The target is an Hpt domain-containing protein from unclassified Lachnospiraceae.

Target sequence: MDLQTKMRLERLGMDVPSTLARFLDNEKMLIKFLKKFEADDNMVKLTAAIKGGDVKTAFEAAHVLKGISANLSLGNLNTLISEQTELLRKEHLTQAGKMLPEVQEAYDEAKQIISILKV

Starting binder sequence: SFDVSGFSAEDLRLIKRLMLEILEDLLDYFKKVGDEDNVELTEDFIEMIEDVDFEDEDNREKVEDLIDTFFMFFYFVIEYIESRLKQ

Structure prediction before any mutation:
Amino acid sequence: MDLQTKMRLERLGMDVPSTLARFLDNEKMLIKFLKKFEADDNMVKLTAAIKGGDVKTAFEAAHVLKGISANLSLGNLNTLISEQTELLRKEHLTQAGKMLPEVQEAYDEAKQIISILKV
Amino acid sequence: SFDVSGFSAEDLRLIKRLMLEILEDLLDYFKKVGDEDNVELTEDFIEMIEDVDFEDEDNREKVEDLIDTFFMFFYFVIEYIESRLKQ
């Protein structure tokens, strides 16, 4: 993996050596899975569900984002979405809603960086 | 994260076989729809799984990582299919 790609992924909170080890050192496969995350619509679902007061749908979307961000080692997003998921599990919708700007910002940064990665 | 500590060698052999069978069916699907990027990804993933002995206790962490990755891949496939049905 070249230094520029490594630095970009580190900005997302990724431990690149341990993440590559999880993918058996297959950089190409890691990047392909990151590209699939870019097309995922759970952030849109999460935002709409929180604004609509639908805590069950919000929890389901957050839980998926938590799982995917953990598997792809998107540490900045995963930290925030993990906290928001717990708030939603406890049905603390207002507190979860207050986290939306931070979660959205981490998600948008991940998408921006992933969009410029070359397979 | 998937935990295989309670699985027998026979269970792990079965899990590997089922994962590969599902991936081979997905490979045929992507070839049929002409999605070359997903064909290549699925072929690479099949090879990665084939190269790991699931019954070797030294590979336990690798096996758990492969199973986690398989579930994430399958989730993305479901999203792929859903998006095509909405077209």

All structures here are computed, and every statement about binding rests on a prediction of the interface, not on a measurement.

The first variant makes two swaps in the binder's third helix, D65Y and M72L. Asp65 rests against target Arg22, and Met72 lies among target Phe23, Phe33, Asn71 and Leu72. The pair is predicted to strengthen binding and becomes the reference, the design that new variants build on and are compared with. Tyr65 spreads over target Ala21, Arg22 and Leu24, while the binder's Leu72 trades target Phe23 for Ile68. Broader nonpolar contact probably helps, though neither swap can be credited alone.

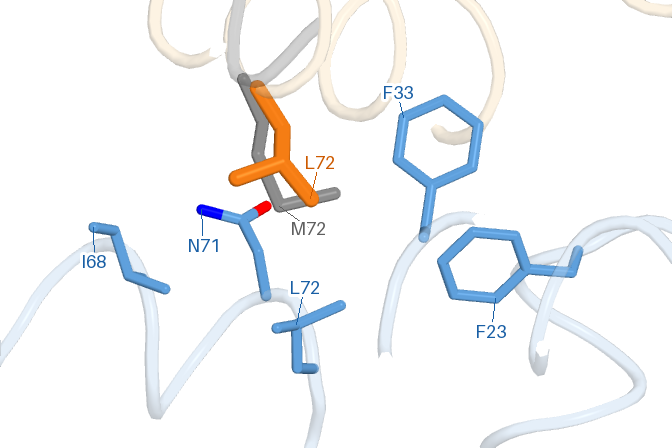
M72L is shown with target Phe23, Phe33, Ile68, Asn71 and Leu72, with the old side chain in gray, the new one in orange and target residues in blue. Here and below, any dashes link polar atoms that lie close in one sampled model; only those that persist from model to model count as bonds in the text.

E79D shortens a third-helix glutamate that hydrogen-bonds to target Asn42 and sits near the like charges of target Asp40 and Asp41. Predicted binding is essentially unchanged, and the reference stays. Asp79 loses the hydrogen bond and remains close to both acids, so the likely repulsion persists.

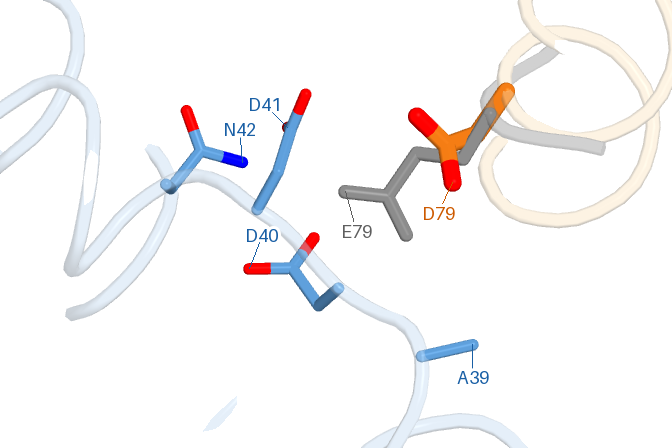
E79D is shown with target Ala39, Asp40, Asp41 and Asn42.

In the second helix, E40I and F45Q replace a glutamate that forms salt bridges with target Lys28 and Lys32, and a phenylalanine that grazes target Met29. This variant is predicted to weaken binding sharply and is dropped. Ile40 only brushes Lys32, and binder Asp44 loses its own salt bridge to that lysine. Gln45 does meet Met29, but sets a polar amide against a greasy side chain. Either swap could contribute.

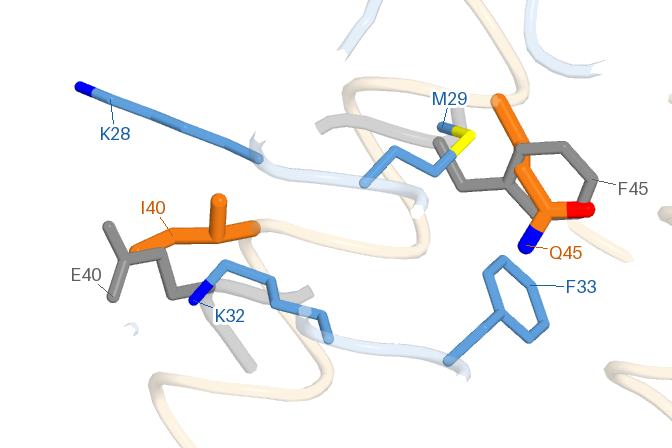
E40I and F45Q are shown with target Lys28, Met29, Lys32 and Phe33.

D68Y puts a large ring in the third helix, where Asp68 hardly reaches target Asn71. The prediction is weaker binding, so Asp68 stays. Tyr68 leans on Asn71 and hydrogen-bonds to it, but binder Phe76 loses target Ile68 and binder Glu79 loses its bond to target Asn42. The new contact may come at the cost of the fit further along the helix.

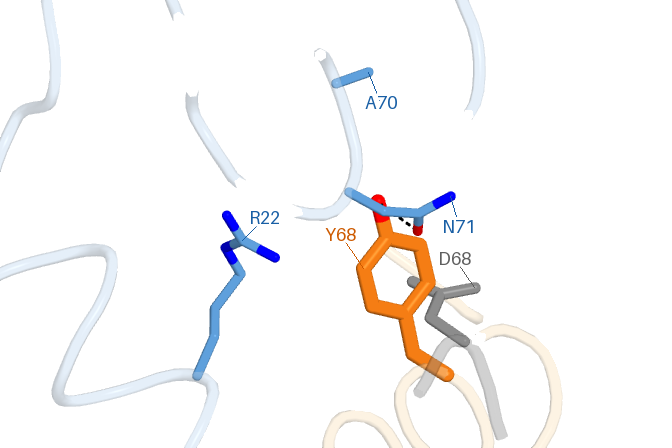
D68Y is shown with target Arg22, Ala70 and Asn71.

N38D and L41A both fall in the second helix, where Asn38 hydrogen-bonds to target Lys36 and Leu41 nestles against target Met29, Lys32 and Phe33. Together they are predicted to weaken binding, and neither is kept. Asp38 forms a salt bridge with Lys36, but Ala41 scarcely reaches Met29 and Lys32 and loses Phe33. Binder Met48 also slips off target Phe23 and Leu24. The lost nonpolar packing seems to outweigh the new charge pair.

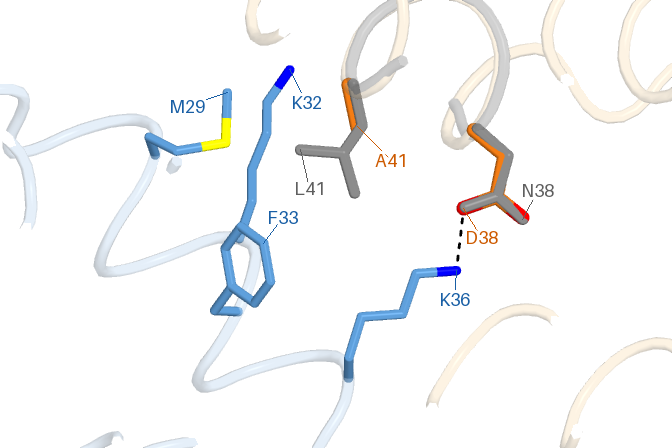
L41A and N38D are shown with target Met29, Lys32, Phe33 and Lys36.

Another variant combines L41E, F45V and Y65L. In the reference, Leu41 covers target Met29, Lys32 and Phe33, Phe45 skims Met29, and Tyr65 spans target Ala21, Arg22 and Leu24. Binding is predicted to weaken greatly, and the variant is set aside. Glu41 keeps Lys32 and pairs with target Lys36 but gives up Met29 and Phe33. Val45 contacts Met29, and Leu65 retains only Arg22. Again, a salt bridge apparently fails to repay lost hydrophobic contact.

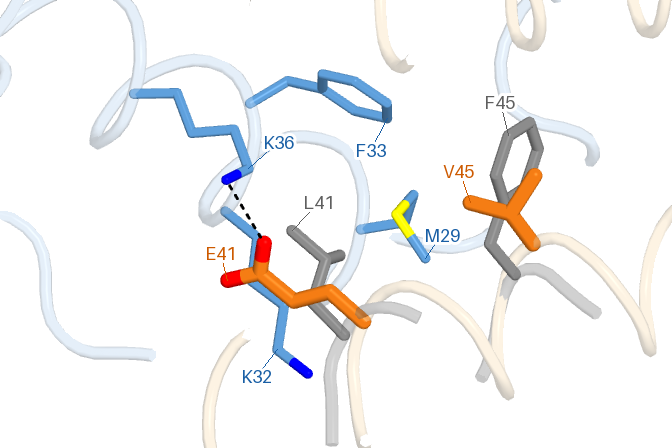
L41E and F45V are shown with target Met29, Lys32, Phe33 and Lys36.

L41F, F73Y and Y75E change both interface helices at once. Leu41 and Phe73 share target Phe33, while Tyr75 lies on target Val64 and Ile68 and hydrogen-bonds to target Asn42. The combination is predicted to weaken binding severely and is discarded. It cannot be placed reliably on the target, so there are no new contacts to read. A charge facing Val64 and Ile68, or a hydroxyl beside Phe33, could be costly, but this variant cannot separate the three swaps.

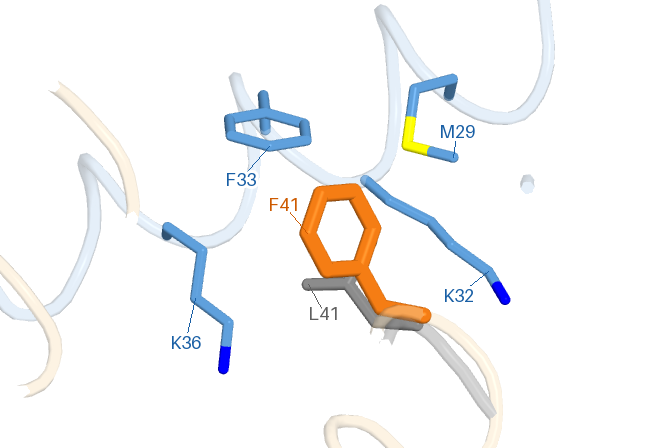
L41F is shown with target Met29, Lys32, Phe33 and Lys36, with the variant laid onto the reference's pose.

F45M exchanges the ring that lightly touches target Met29 for a flexible nonpolar chain. It is predicted to leave binding about where it was, and Phe45 is retained. Met45 settles more fully against Met29, while binder Met48 loses target Phe23. The position appears to accept either hydrophobic side chain.

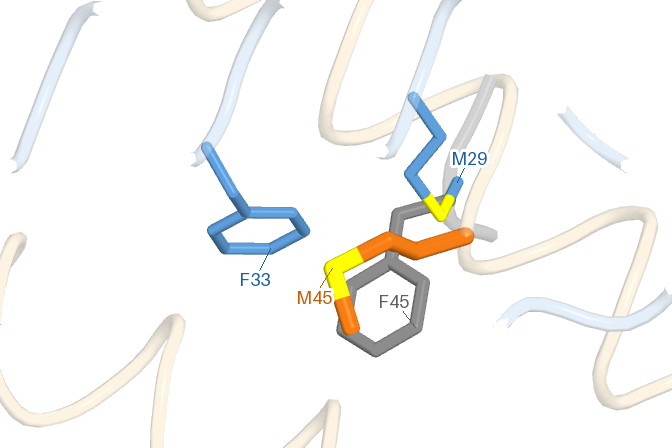
F45M is shown with target Met29 and Phe33.

E40I returns, now with E82T. Glu40 bridges to target Lys28 and Lys32, and Glu82, in the third helix, only just reaches target Lys45. The pair is predicted to weaken binding and is not carried forward. Ile40 again merely brushes Lys32, Thr82 finds no lasting partner, and binder Leu41 loses target Phe33. Since Glu82 had so little contact, the missing salt bridges are the likelier cause.

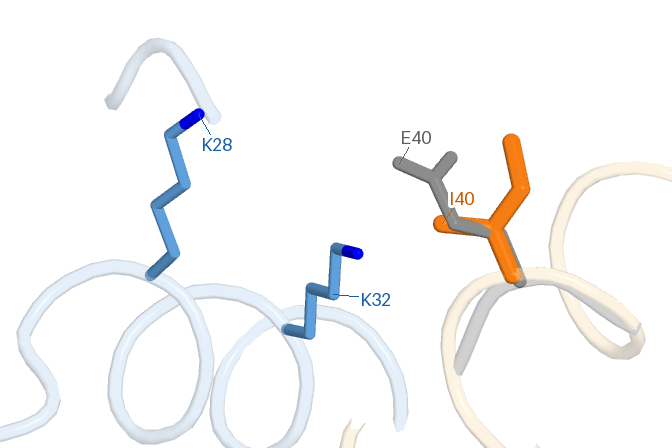
E40I is shown with target Lys28 and Lys32.

E40W with Y65D replaces the same lysine-paired glutamate and restores the starting aspartate where Tyr65 covers target Ala21, Arg22 and Leu24. Predicted binding weakens, leaving the reference in place. Trp40 makes no stable contact with the target, and Asp65 touches only Arg22. Binder Asp44 loses its bridge to target Lys32, and binder Lys62 leaves target Leu24. Both the charge pairing and the cover over Leu24 shrink, and either could explain the result.

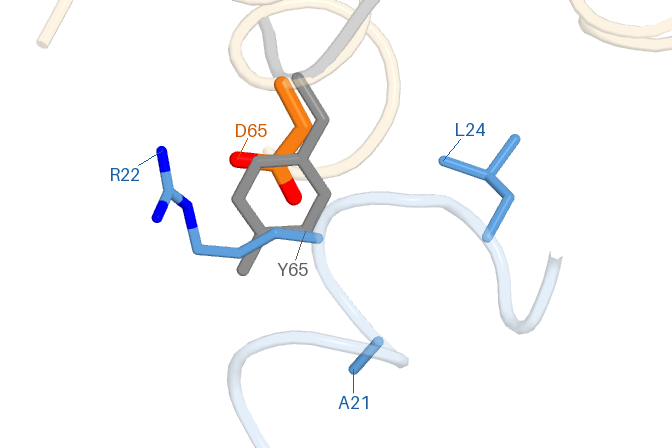
Y65D is shown with target Ala21, Arg22 and Leu24.

L41Q, Y65W and L66K are tried together. Leu41 sits on target Met29, Lys32 and Phe33, while Tyr65 and its neighbor Leu66 both touch target Leu24, in a loop. The variant is predicted to weaken binding by a wide margin and is dropped. Gln41 keeps Lys32 and hydrogen-bonds to target Lys36 but loses Met29 and Phe33. Trp65 holds target Ala21 and Arg22 without reaching Leu24, which now meets the charged Lys66. Poorer hydrophobic cover at both sites is a plausible cause.

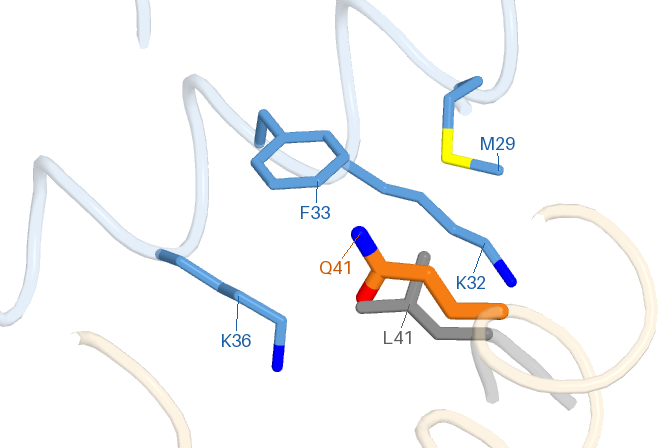
L41Q is shown with target Met29, Lys32, Phe33 and Lys36.

L72D and Y75V alter adjacent turns of the third helix. The binder's Leu72 sits among target Phe33, Ile68, Asn71 and Leu72, and Tyr75 touches target Asn42, Val64 and Ile68. Much weaker binding is predicted, so both swaps are discarded. No dependable binding arrangement emerges. Burying an aspartate in such nonpolar surroundings would be costly, and valine can supply neither tyrosine's reach nor its hydrogen bond.

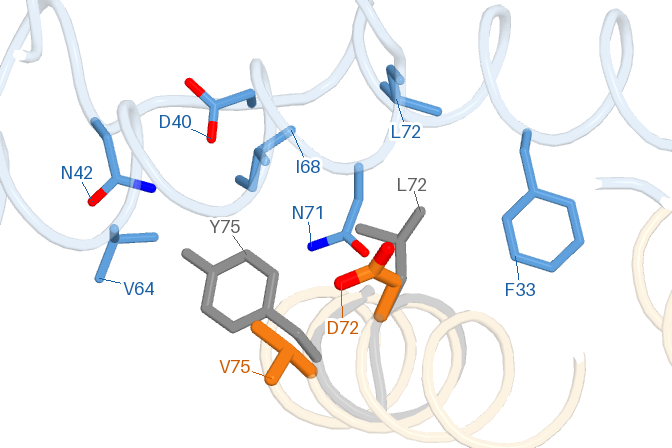
L72D and Y75V are shown with target Phe33, Asn42, Val64, Ile68, Asn71 and Leu72, with the variant laid onto the reference's pose.

L41F is now made alone, replacing the leucine that lies against target Met29, Lys32 and Phe33. This swap is predicted to strengthen binding, and the variant becomes the reference. Phe41 keeps those partners and extends to target Lys36, while binder Phe45 closes onto Met29. The larger ring probably fills the space between the hydrophobic residues and the lysines' carbon chains better. This also points to F73Y, Y75E or their combination with Phe41 as the trouble in the earlier triple swap.

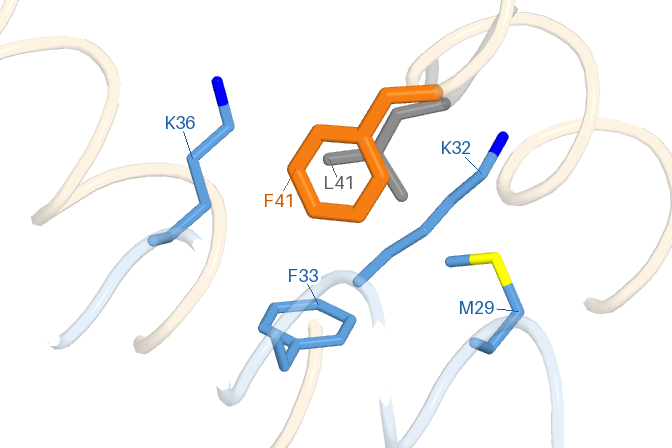
L41F is shown with target Met29, Lys32, Phe33 and Lys36.

L66D, F73Q and K86R all lie in the third helix. Leu66 contacts target Leu24, Phe73 contacts target Phe33, and Lys86 has no regular partner. The set is predicted to weaken binding markedly and is not kept. The binder docks differently, with Asp66 off the target, Gln73 hydrogen-bonded to target Asn71 and Arg86 against Leu24. Making two hydrophobic anchors polar probably undermines the original arrangement.

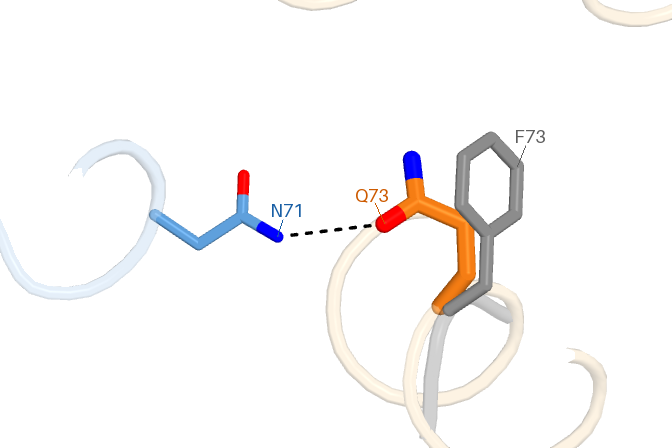
F73Q is shown with target Asn71, with the reference laid onto the variant's pose.

Y65K and F73K put lysines in place of the rings that cover target Ala21, Arg22 and Leu24 and target Phe33, respectively. Predicted binding is far weaker, and the reference stands. The variant's position on the target is too uncertain to assign contacts. Lys65 would bring a like charge near Arg22, and Lys73 would bring a charge to a hydrophobic patch, so either may be responsible.

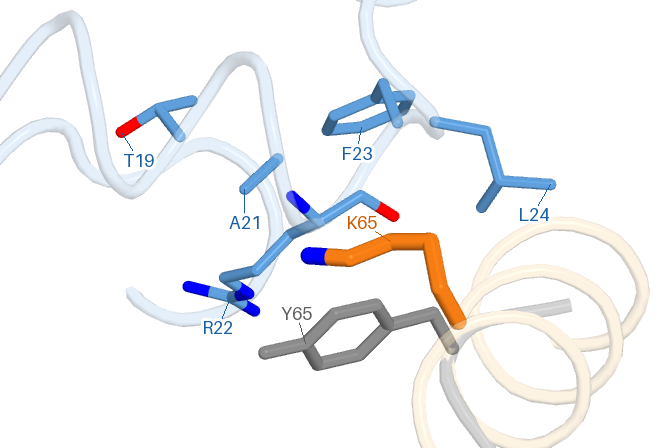
Y65K is shown with target Thr19, Ala21, Arg22, Phe23 and Leu24, with the variant laid onto the reference's pose.

R17E, T69L and S83K make up another variant. Thr69, in the third helix, touches target Phe33, whereas Arg17 in the first helix and Ser83 in the third make no lasting contact. The three are predicted to strengthen binding and are all kept. Leu69 reaches target Phe23 as well as Phe33, Lys83 hydrogen-bonds to the backbone of target Ala39, and Glu17 stays clear of the target. The added packing and the new bond are both plausible contributors, but no variant isolates them.

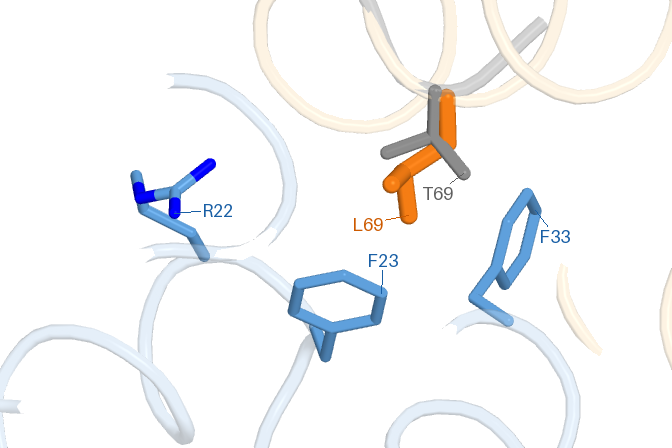
T69L is shown with target Arg22, Phe23 and Phe33.

That variant is the best design overall, carrying R17E, L41F, D65Y, T69L, M72L and S83K. Its interface is modelled with confidence, and it is predicted to bind much more strongly than the starting binder.

Final binder sequence: SFDVSGFSAEDLRLIKELMLEILEDLLDYFKKVGDEDNVEFTEDFIEMIEDVDFEDEDNREKVEYLIDLFFLFFYFVIEYIEKRLKQ

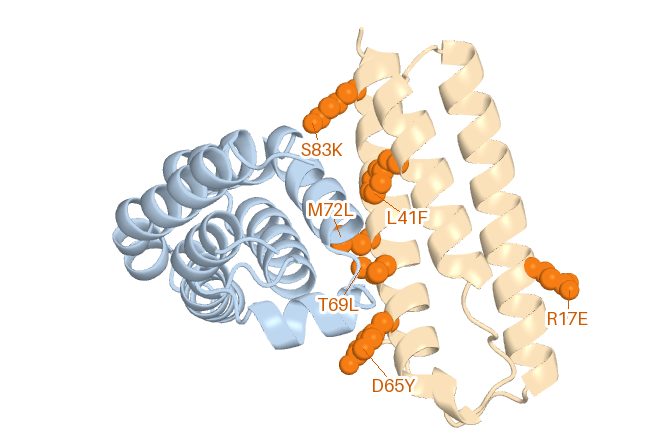
The whole final complex is shown with the target in pale blue, the binder in pale orange and the side chains that differ from the start as orange spheres.

The predictions favor a binder whose second and third helices enclose target Phe33 and nearby Phe23 and Met29 with sizeable hydrophobic side chains: Phe41, Phe45, Met48, Leu69, Leu72, Phe73 and Phe76. The clearest single gain is phenylalanine over leucine at binder position 41, while position 45 also accepts methionine. On one flank, the favored designs have Tyr65 and Leu66 covering target Leu24. On the other, they have Tyr75 lying on target Val64 and Ile68 and bonding to target Asn42.

Around that core, the predictions favor acids at binder positions 40 and 44, facing target Lys28 and Lys32. The best design also has hydrogen bonds from Asn38 to target Lys36 and from Lys83 to the backbone of target Ala39. They disfavor tyrosine at binder position 68 and, though only from combined swaps, removing Glu40, shrinking residue 41, or placing polar or charged groups at 41, 66, 72 and 73. In these variants, a new salt bridge or hydrogen bond never makes up in predicted binding for lost hydrophobic packing.